# Side-chain swaps in a minibinder for the LDLRAP1 PID domain

The target is the PID domain of human low density lipoprotein receptor adapter protein 1 (LDLRAP1).

Target sequence: LLEGMLFSLKYLGMTLVEQPKGEELSAAAIKRIVATAKASGKKLQKVTLKVSPRGIILTDNLTNQLIENVSIYRISYCTADKMHDKVFAYIAQSQHNQSLECHAFLCTKRKMAQAVTLTVAQAFKVAFEFWQVSKEEKEKRDKASQEGGDVLGAR

Starting binder: QFPLRNFDLKSPEGQVALWRVLAAVVRVLQAADEAEEEGASGVSPEELRAAEDMLDYLVRSFRRAFGLSEGVEGYFKAEIFERAQ

Folding the sequences together gives this model.
Amino acid sequence: LLEGMLFSLKYLGMTLVEQPKGEELSAAAIKRIVATAKASGKKLQKVTLKVSPRGIILTDNLTNQLIENVSIYRISYCTADKMHDKVFAYIAQSQHNQSLECHAFLCTKRKMAQAVTLTVAQAFKVAFEFWQVSKEEKEKRDKASQEGGDVLGAR
Amino acid sequence: QFPLRNFDLKSPEGQVALWRVLAAVVRVLQAADEAEEEGASGVSPEELRAAEDMLDYLVRSFRRAFGLSEGVEGYFKAEIFERAQ
Repeated sequence: LLEGMLFSLKYLGMTLVEQPKGEELSAAAIKRIVATAKASGKKLQKVTLKVSPRGIILTDNLTNQLIENVSIYRISYCTADKMHDKVFAYIAQSQHNQSLECHAFLCTKRKMAQAVTLTVAQAFKVAFEFWQVSKEEKEKRDKASQEGGDVLGAR
Repeated sequence: QFPLRNFDLKSPEGQVALWRVLAAVVRVLQAADEAEEEGASGVSPEELRAAEDMLDYLVRSFRRAFGLSEGVEGYFKAEIFERAQ
């Protein structure tokens, strides 16, 4: 029903964090990421974020190649930073291990960072509703298996 | 613009309405960015201001409905994983 929403942003970088959420933790992570990006002096990579209830799909704007498909189940937090108010960031568990990664992106304007954040918040809500429906379907199947399936369909 | 105060934002209908209005706002913001980058005529100053005002309204409405603060917590990492155990 809800199709993905596309945002053209610039990737600032990533740092590891020790907790899946938190305003102070994310602000500190963003500060580190911004400082590292400034020190490097390199041009920021232009990326497209596709935000949907399934998660965030990250693509390189120049090549249209997939960089990463971040499942909504791996994303624990997102924010538009107070200090760097054009910065949007999310925290997600690594696909390969248990580590938590904070990824930060530079938006064109503060309002765009706010828009990306709200879009992810909406995606969380919709995905949670889908998860609840799936849980109810699993409970129905578990009850049917416990009752002996179609053999016991005689009422 | 479609006023959201008549919708229950926690309902499925309210979520679809919010997404649609947000998509429209984002489209205006993106059009303004593209016009500035390309030097073409883009969104009028009135349209841009209206989109920004609507975004402010949506942010406040979402925070009020769901009790959010500065950041937005995901539903799955902390809550769902713990419940599933």

All structures and binding changes here are computational predictions, not experimental observations.

## The binder's loops and Trp19

Problem: The starting binder is our template, the best design so far. Would replacing it with the L9F variant improve predicted binding?

Solution: No, it is a slight setback, and the template stays. Neither leucine nor phenylalanine at this loop position keeps in touch with the target, so direct contacts do not explain the result.

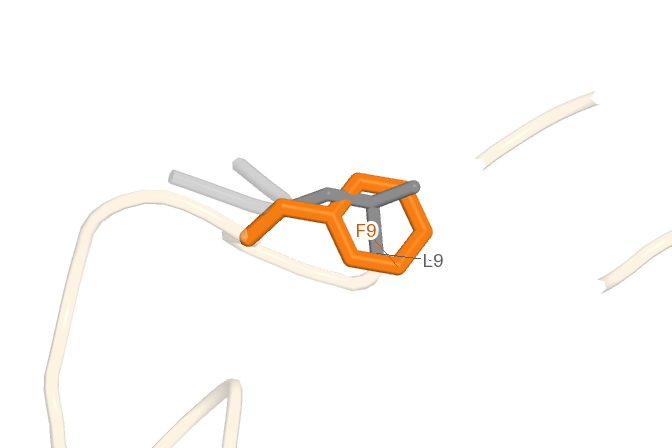
The L9F site, with the old side chain gray and the new one orange; target residues, blue in other close-ups, are too distant to draw. These views use one predicted model apiece and draw its polar contacts as dashes; the discussion ignores those that don't recur across predictions.

Problem: Is the V59I+V72D variant predicted to bind more strongly?

Solution: No, it appears to bind more weakly, and in a different pose. Binder Val59 only grazes target Leu118, whereas Ile59 rests on target Lys111. Binder Val72 pairs its backbone with target Cys78 and nestles against Cys78, Ala121 and Phe124; Asp72 keeps none of this. A charge probably suits that nonpolar patch poorly, though this step does not separate the swaps.

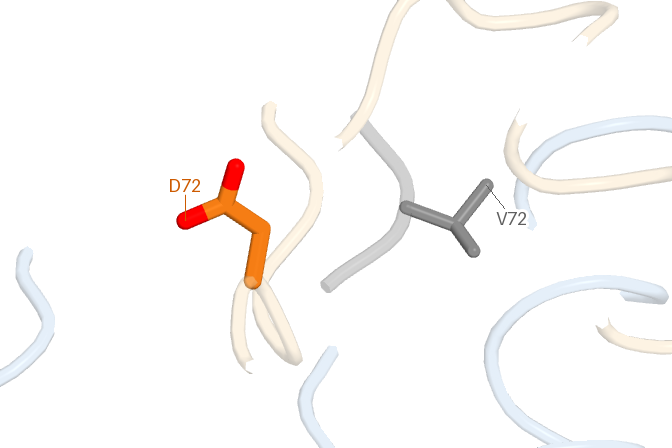
The V72D site, with the old binder laid onto the new pose.

Problem: If W19L goes into the binder, is the modelled complex more or less stable?

Solution: Less stable. Trp19, in binder helix 1, spreads across target Leu2, Met5, Thr119 and Gln122, while Leu19 reaches only Leu1 and Gln122. Leucine is hydrophobic too, but seems too small to replace the broad indole ring.

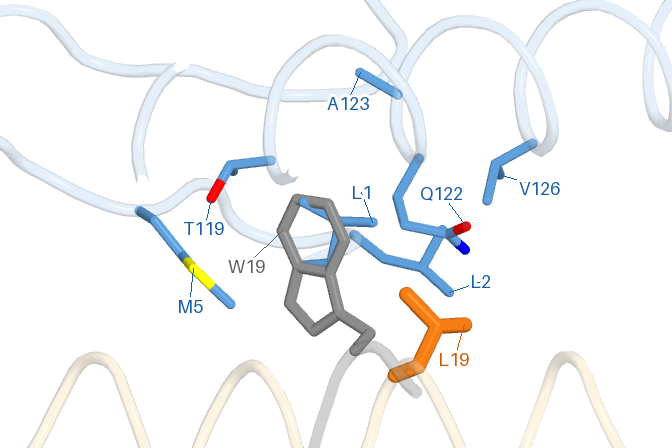
W19L among target Leu1, Leu2, Met5, Thr119 and Gln122.

Problem: Weaker or stronger in prediction: the binder with E70Q+G74S?

Solution: Neither, so the template stays. The binder loop loses Glu70's salt bridge to target Lys82 and Gly74's backbone hydrogen bond to target Ser76, and neither new residue makes lasting contact. Removing the negative charge near target Glu23 may offset those losses.

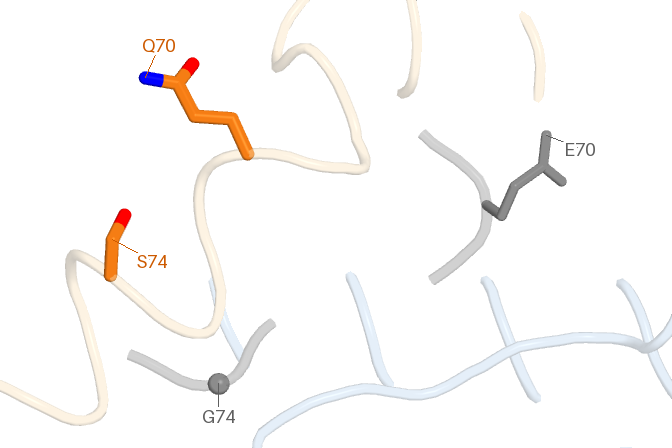
The E70Q+G74S sites, with the old binder superimposed on the new pose.

## Binder helix 1 and the flanking contacts

Problem: Does Q15L+K77R cost us any predicted binding?

Solution: Yes, a little is lost. Binder Gln15 hydrogen-bonds to target Gln122, whereas Leu15 leans on target Lys125, Val126 and Glu129. In binder helix 3, Lys77 touches target Ser76 and hydrogen-bonds to Gln93; Arg77 instead sits near the like charge of target Lys21. Lost hydrogen bonds or repulsion could each contribute.

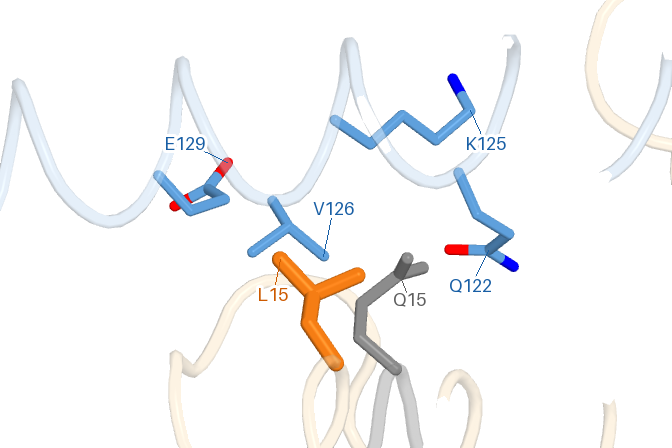
Q15L beside target Gln122, Lys125, Val126 and Glu129.

Problem: Is A23L+L29D expected to hold the target more firmly than the template does?

Solution: No, far less firmly. Binder Ala23 lies against target Met5, and binder Leu29 against target Lys111 and Met112. The variant cannot be placed reliably, so its contacts are unknown. Leu23 may crowd a tight spot, Asp29 may forfeit nonpolar packing, or both.

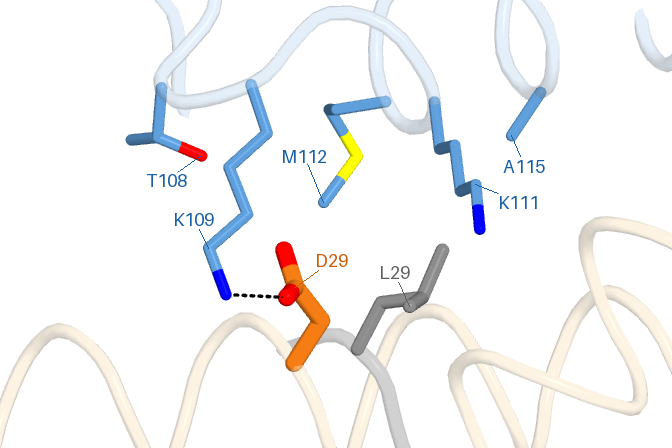
L29D near target Thr108, Lys109, Lys111, Met112 and Ala115.

Problem: Would trading the template for the Q15P variant improve computed binding?

Solution: No, it is a lateral change and is not kept. Binder Pro15 touches target Lys125 and gives up glutamine's hydrogen bonds to target Gln122. Those bonds therefore look dispensable, which makes them a less likely explanation for the Q15L+K77R result.

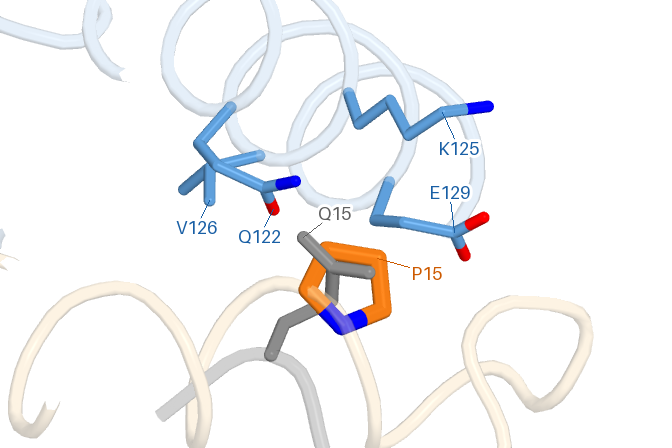
Q15P beside target Gln122, Lys125, Val126 and Glu129.

Problem: Is stronger binding predicted for L22V+L48E?

Solution: No, it appears comparable, and the template stays. The shorter binder Val22 keeps target Met5 and Leu118 but loses Thr119. In binder helix 2, Glu48 forms a salt bridge with target Lys109, which Leu48 hardly reaches. The effects may cancel, or both may be small.

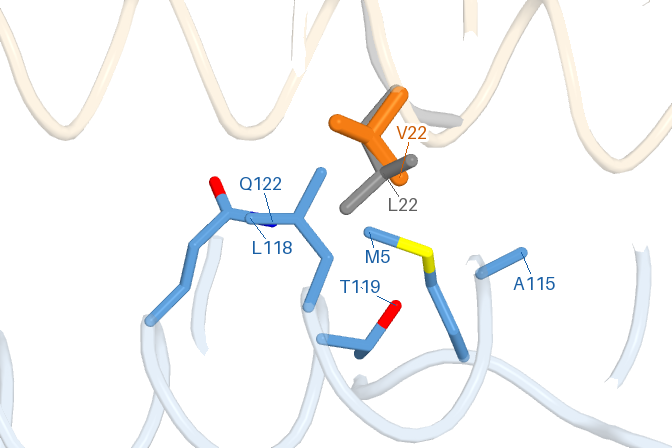
L22V facing target Met5, Leu118 and Thr119.

Problem: With V26Y+K77I in the binder, is the predicted complex more or less stable?

Solution: Far less stable. Binder Val26 fits against target Met5 and Phe7. Tyr26 instead meets target Leu6, Phe7 and Met112, hydrogen-bonding to the backbone of Leu6 and Ser8. Binder Ile77 loses lysine's bond to target Gln93 and touches target Pro20, Lys21 and Ser76. Because binder Trp19 and Leu22 also shed contacts, the bulky tyrosine may be unseating helix 1, although neither swap is tested alone.

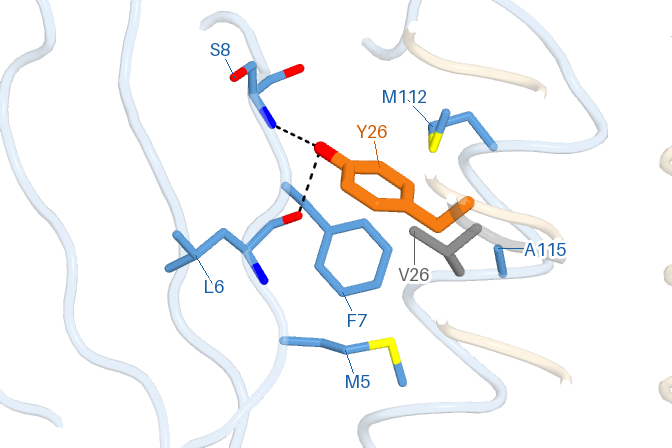
V26Y among target Met5, Leu6, Phe7, Ser8 and Met112.

## Along the target helix from Gln114 to Gln122

Problem: Weaker or stronger, as modelled: the binder with M54A+V59I?

Solution: Slightly stronger, and this becomes the template. Binder position 54 has no lasting target contact as methionine or alanine. Binder Ile59 settles against target Gln114, where Val59 only skims target Leu118. The extra carbon may improve the fit, but a contribution from M54A cannot be excluded.

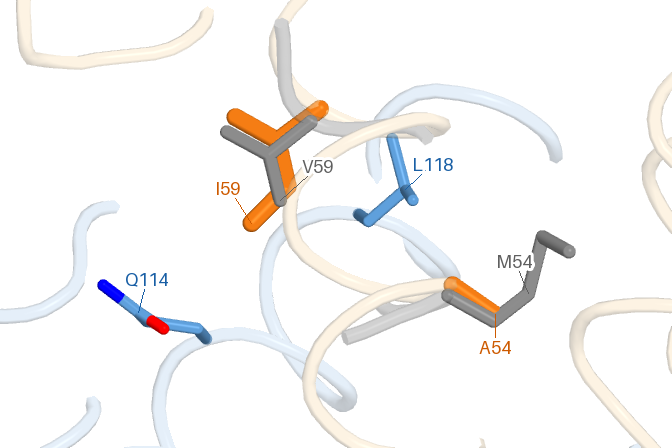
M54A+V59I with target Gln114 and Leu118.

Problem: Does W19Q cost the new template any predicted binding?

Solution: Yes, binding is lost, and the pose shifts. Binder Gln19 hydrogen-bonds to the backbone of target Leu1 and still touches Gln122, but abandons tryptophan's contacts with target Met5 and Thr119. Together with W19L, this suggests that the site needs a large nonpolar surface.

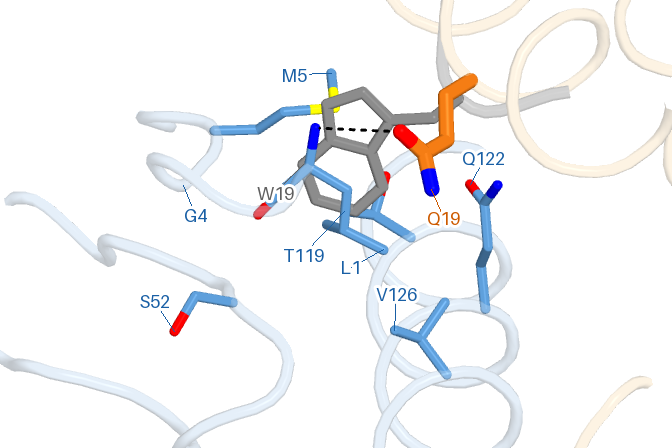
W19Q among target Leu1, Met5, Ser52, Thr119 and Gln122.

Problem: Should we expect L18F to leave the target more firmly bound than the template does?

Solution: Yes, more firmly in the prediction, and the swap is carried forward. Binder Leu18 contacts target Gln122; Phe18 keeps that contact and also reaches target Leu118. The larger ring plausibly covers more of this helix's hydrophobic face.

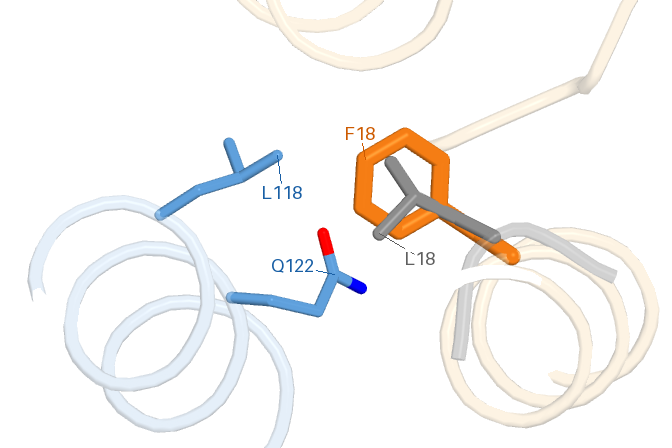
L18F against target Leu118 and Gln122.

## The binder's loops and helix 3

Problem: Would exchanging the template for the E73Y+K77Y variant improve modelled binding?

Solution: No, it is a sideways step, so the template stays. Binder Tyr73 still lies on target Lys21 and Tyr77 but lacks glutamate's salt bridge to Lys21. At binder position 77, lysine touches only target Ser76 in this template; tyrosine adds target Pro20, Arg74, Leu100 and Gln93, with a hydrogen bond to the last. The added packing may merely repay the lost salt bridge.

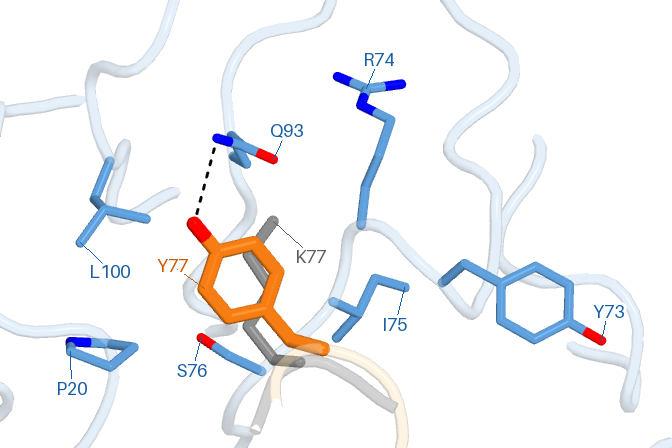
K77Y near target Pro20, Arg74, Ser76, Gln93 and Leu100.

Problem: Is the K10N+F76S variant predicted to bind more strongly?

Solution: Yes, it appears stronger, and becomes the template. Binder Asn10 hydrogen-bonds to target Lys125, whereas Lys10 has no lasting contact. Binder Ser76 only brushes the target, giving up Phe76's place on target Ile72, Tyr73, Ala127 and Phe128.

The pose shifts, however. Binder Phe81 now covers target Ala127, Phe128 and Trp131, while binder Tyr75 replaces Val72 against target Cys78 and Ala121. This rearrangement may explain how losing a well-packed ring can accompany a gain, but neither swap can be credited alone.

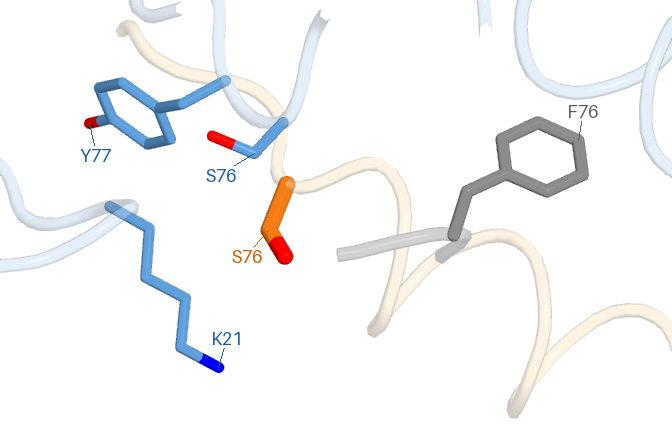
F76S near target Lys21, Ser76 and Tyr77, with the old binder laid onto the new pose.

## The whole interface

The best design carries K10N+L18F+M54A+V59I+F76S. It is predicted to bind far better than the start, through a confidently modelled interface.

Final binder: QFPLRNFDLNSPEGQVAFWRVLAAVVRVLQAADEAEEEGASGVSPEELRAAEDALDYLIRSFRRAFGLSEGVEGYSKAEIFERAQ

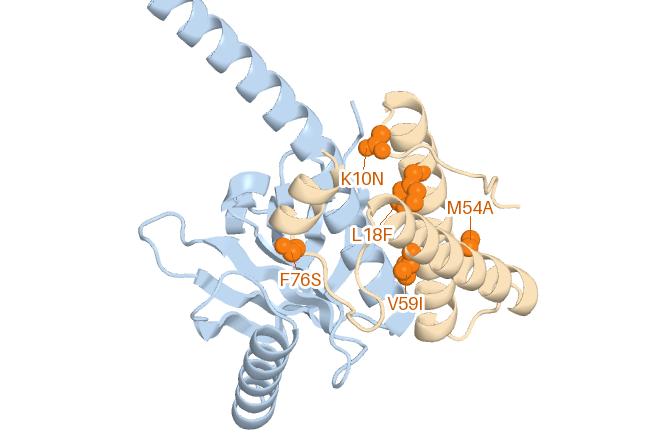
The final complex, with the target pale blue, the binder pale orange and side chains that differ from the start as orange spheres.

The predictions favor a hydrophobic face on binder helix 1 against target Met5, Phe7, Met112 and Leu118. That means large aromatics at 18 and 19, especially Trp19, with compact Ala23 and Val26 and aliphatic Leu22 and Leu29. Binder helix 2 adds nonpolar Leu55, Ile59 and Phe62, while its Asp56 forms a salt bridge with target Lys111.

In the final pose, polar binder Asn10 meets target Lys125, and binder Tyr75 and Lys77 pair their backbones with the target strand at Cys78 and Ser76. Hydrophobic binder Ile80 and Phe81 cover the target's aromatic patch of Phe124, Phe128 and Trp131. Binder position 15 appears more forgiving.

The predictions disfavor a smaller or polar replacement for binder Trp19. Less certainly, because the evidence comes from paired swaps, they also disfavor extra bulk at binder positions 23 and 26, and aspartate at 29 or, in the starting pose, at 72.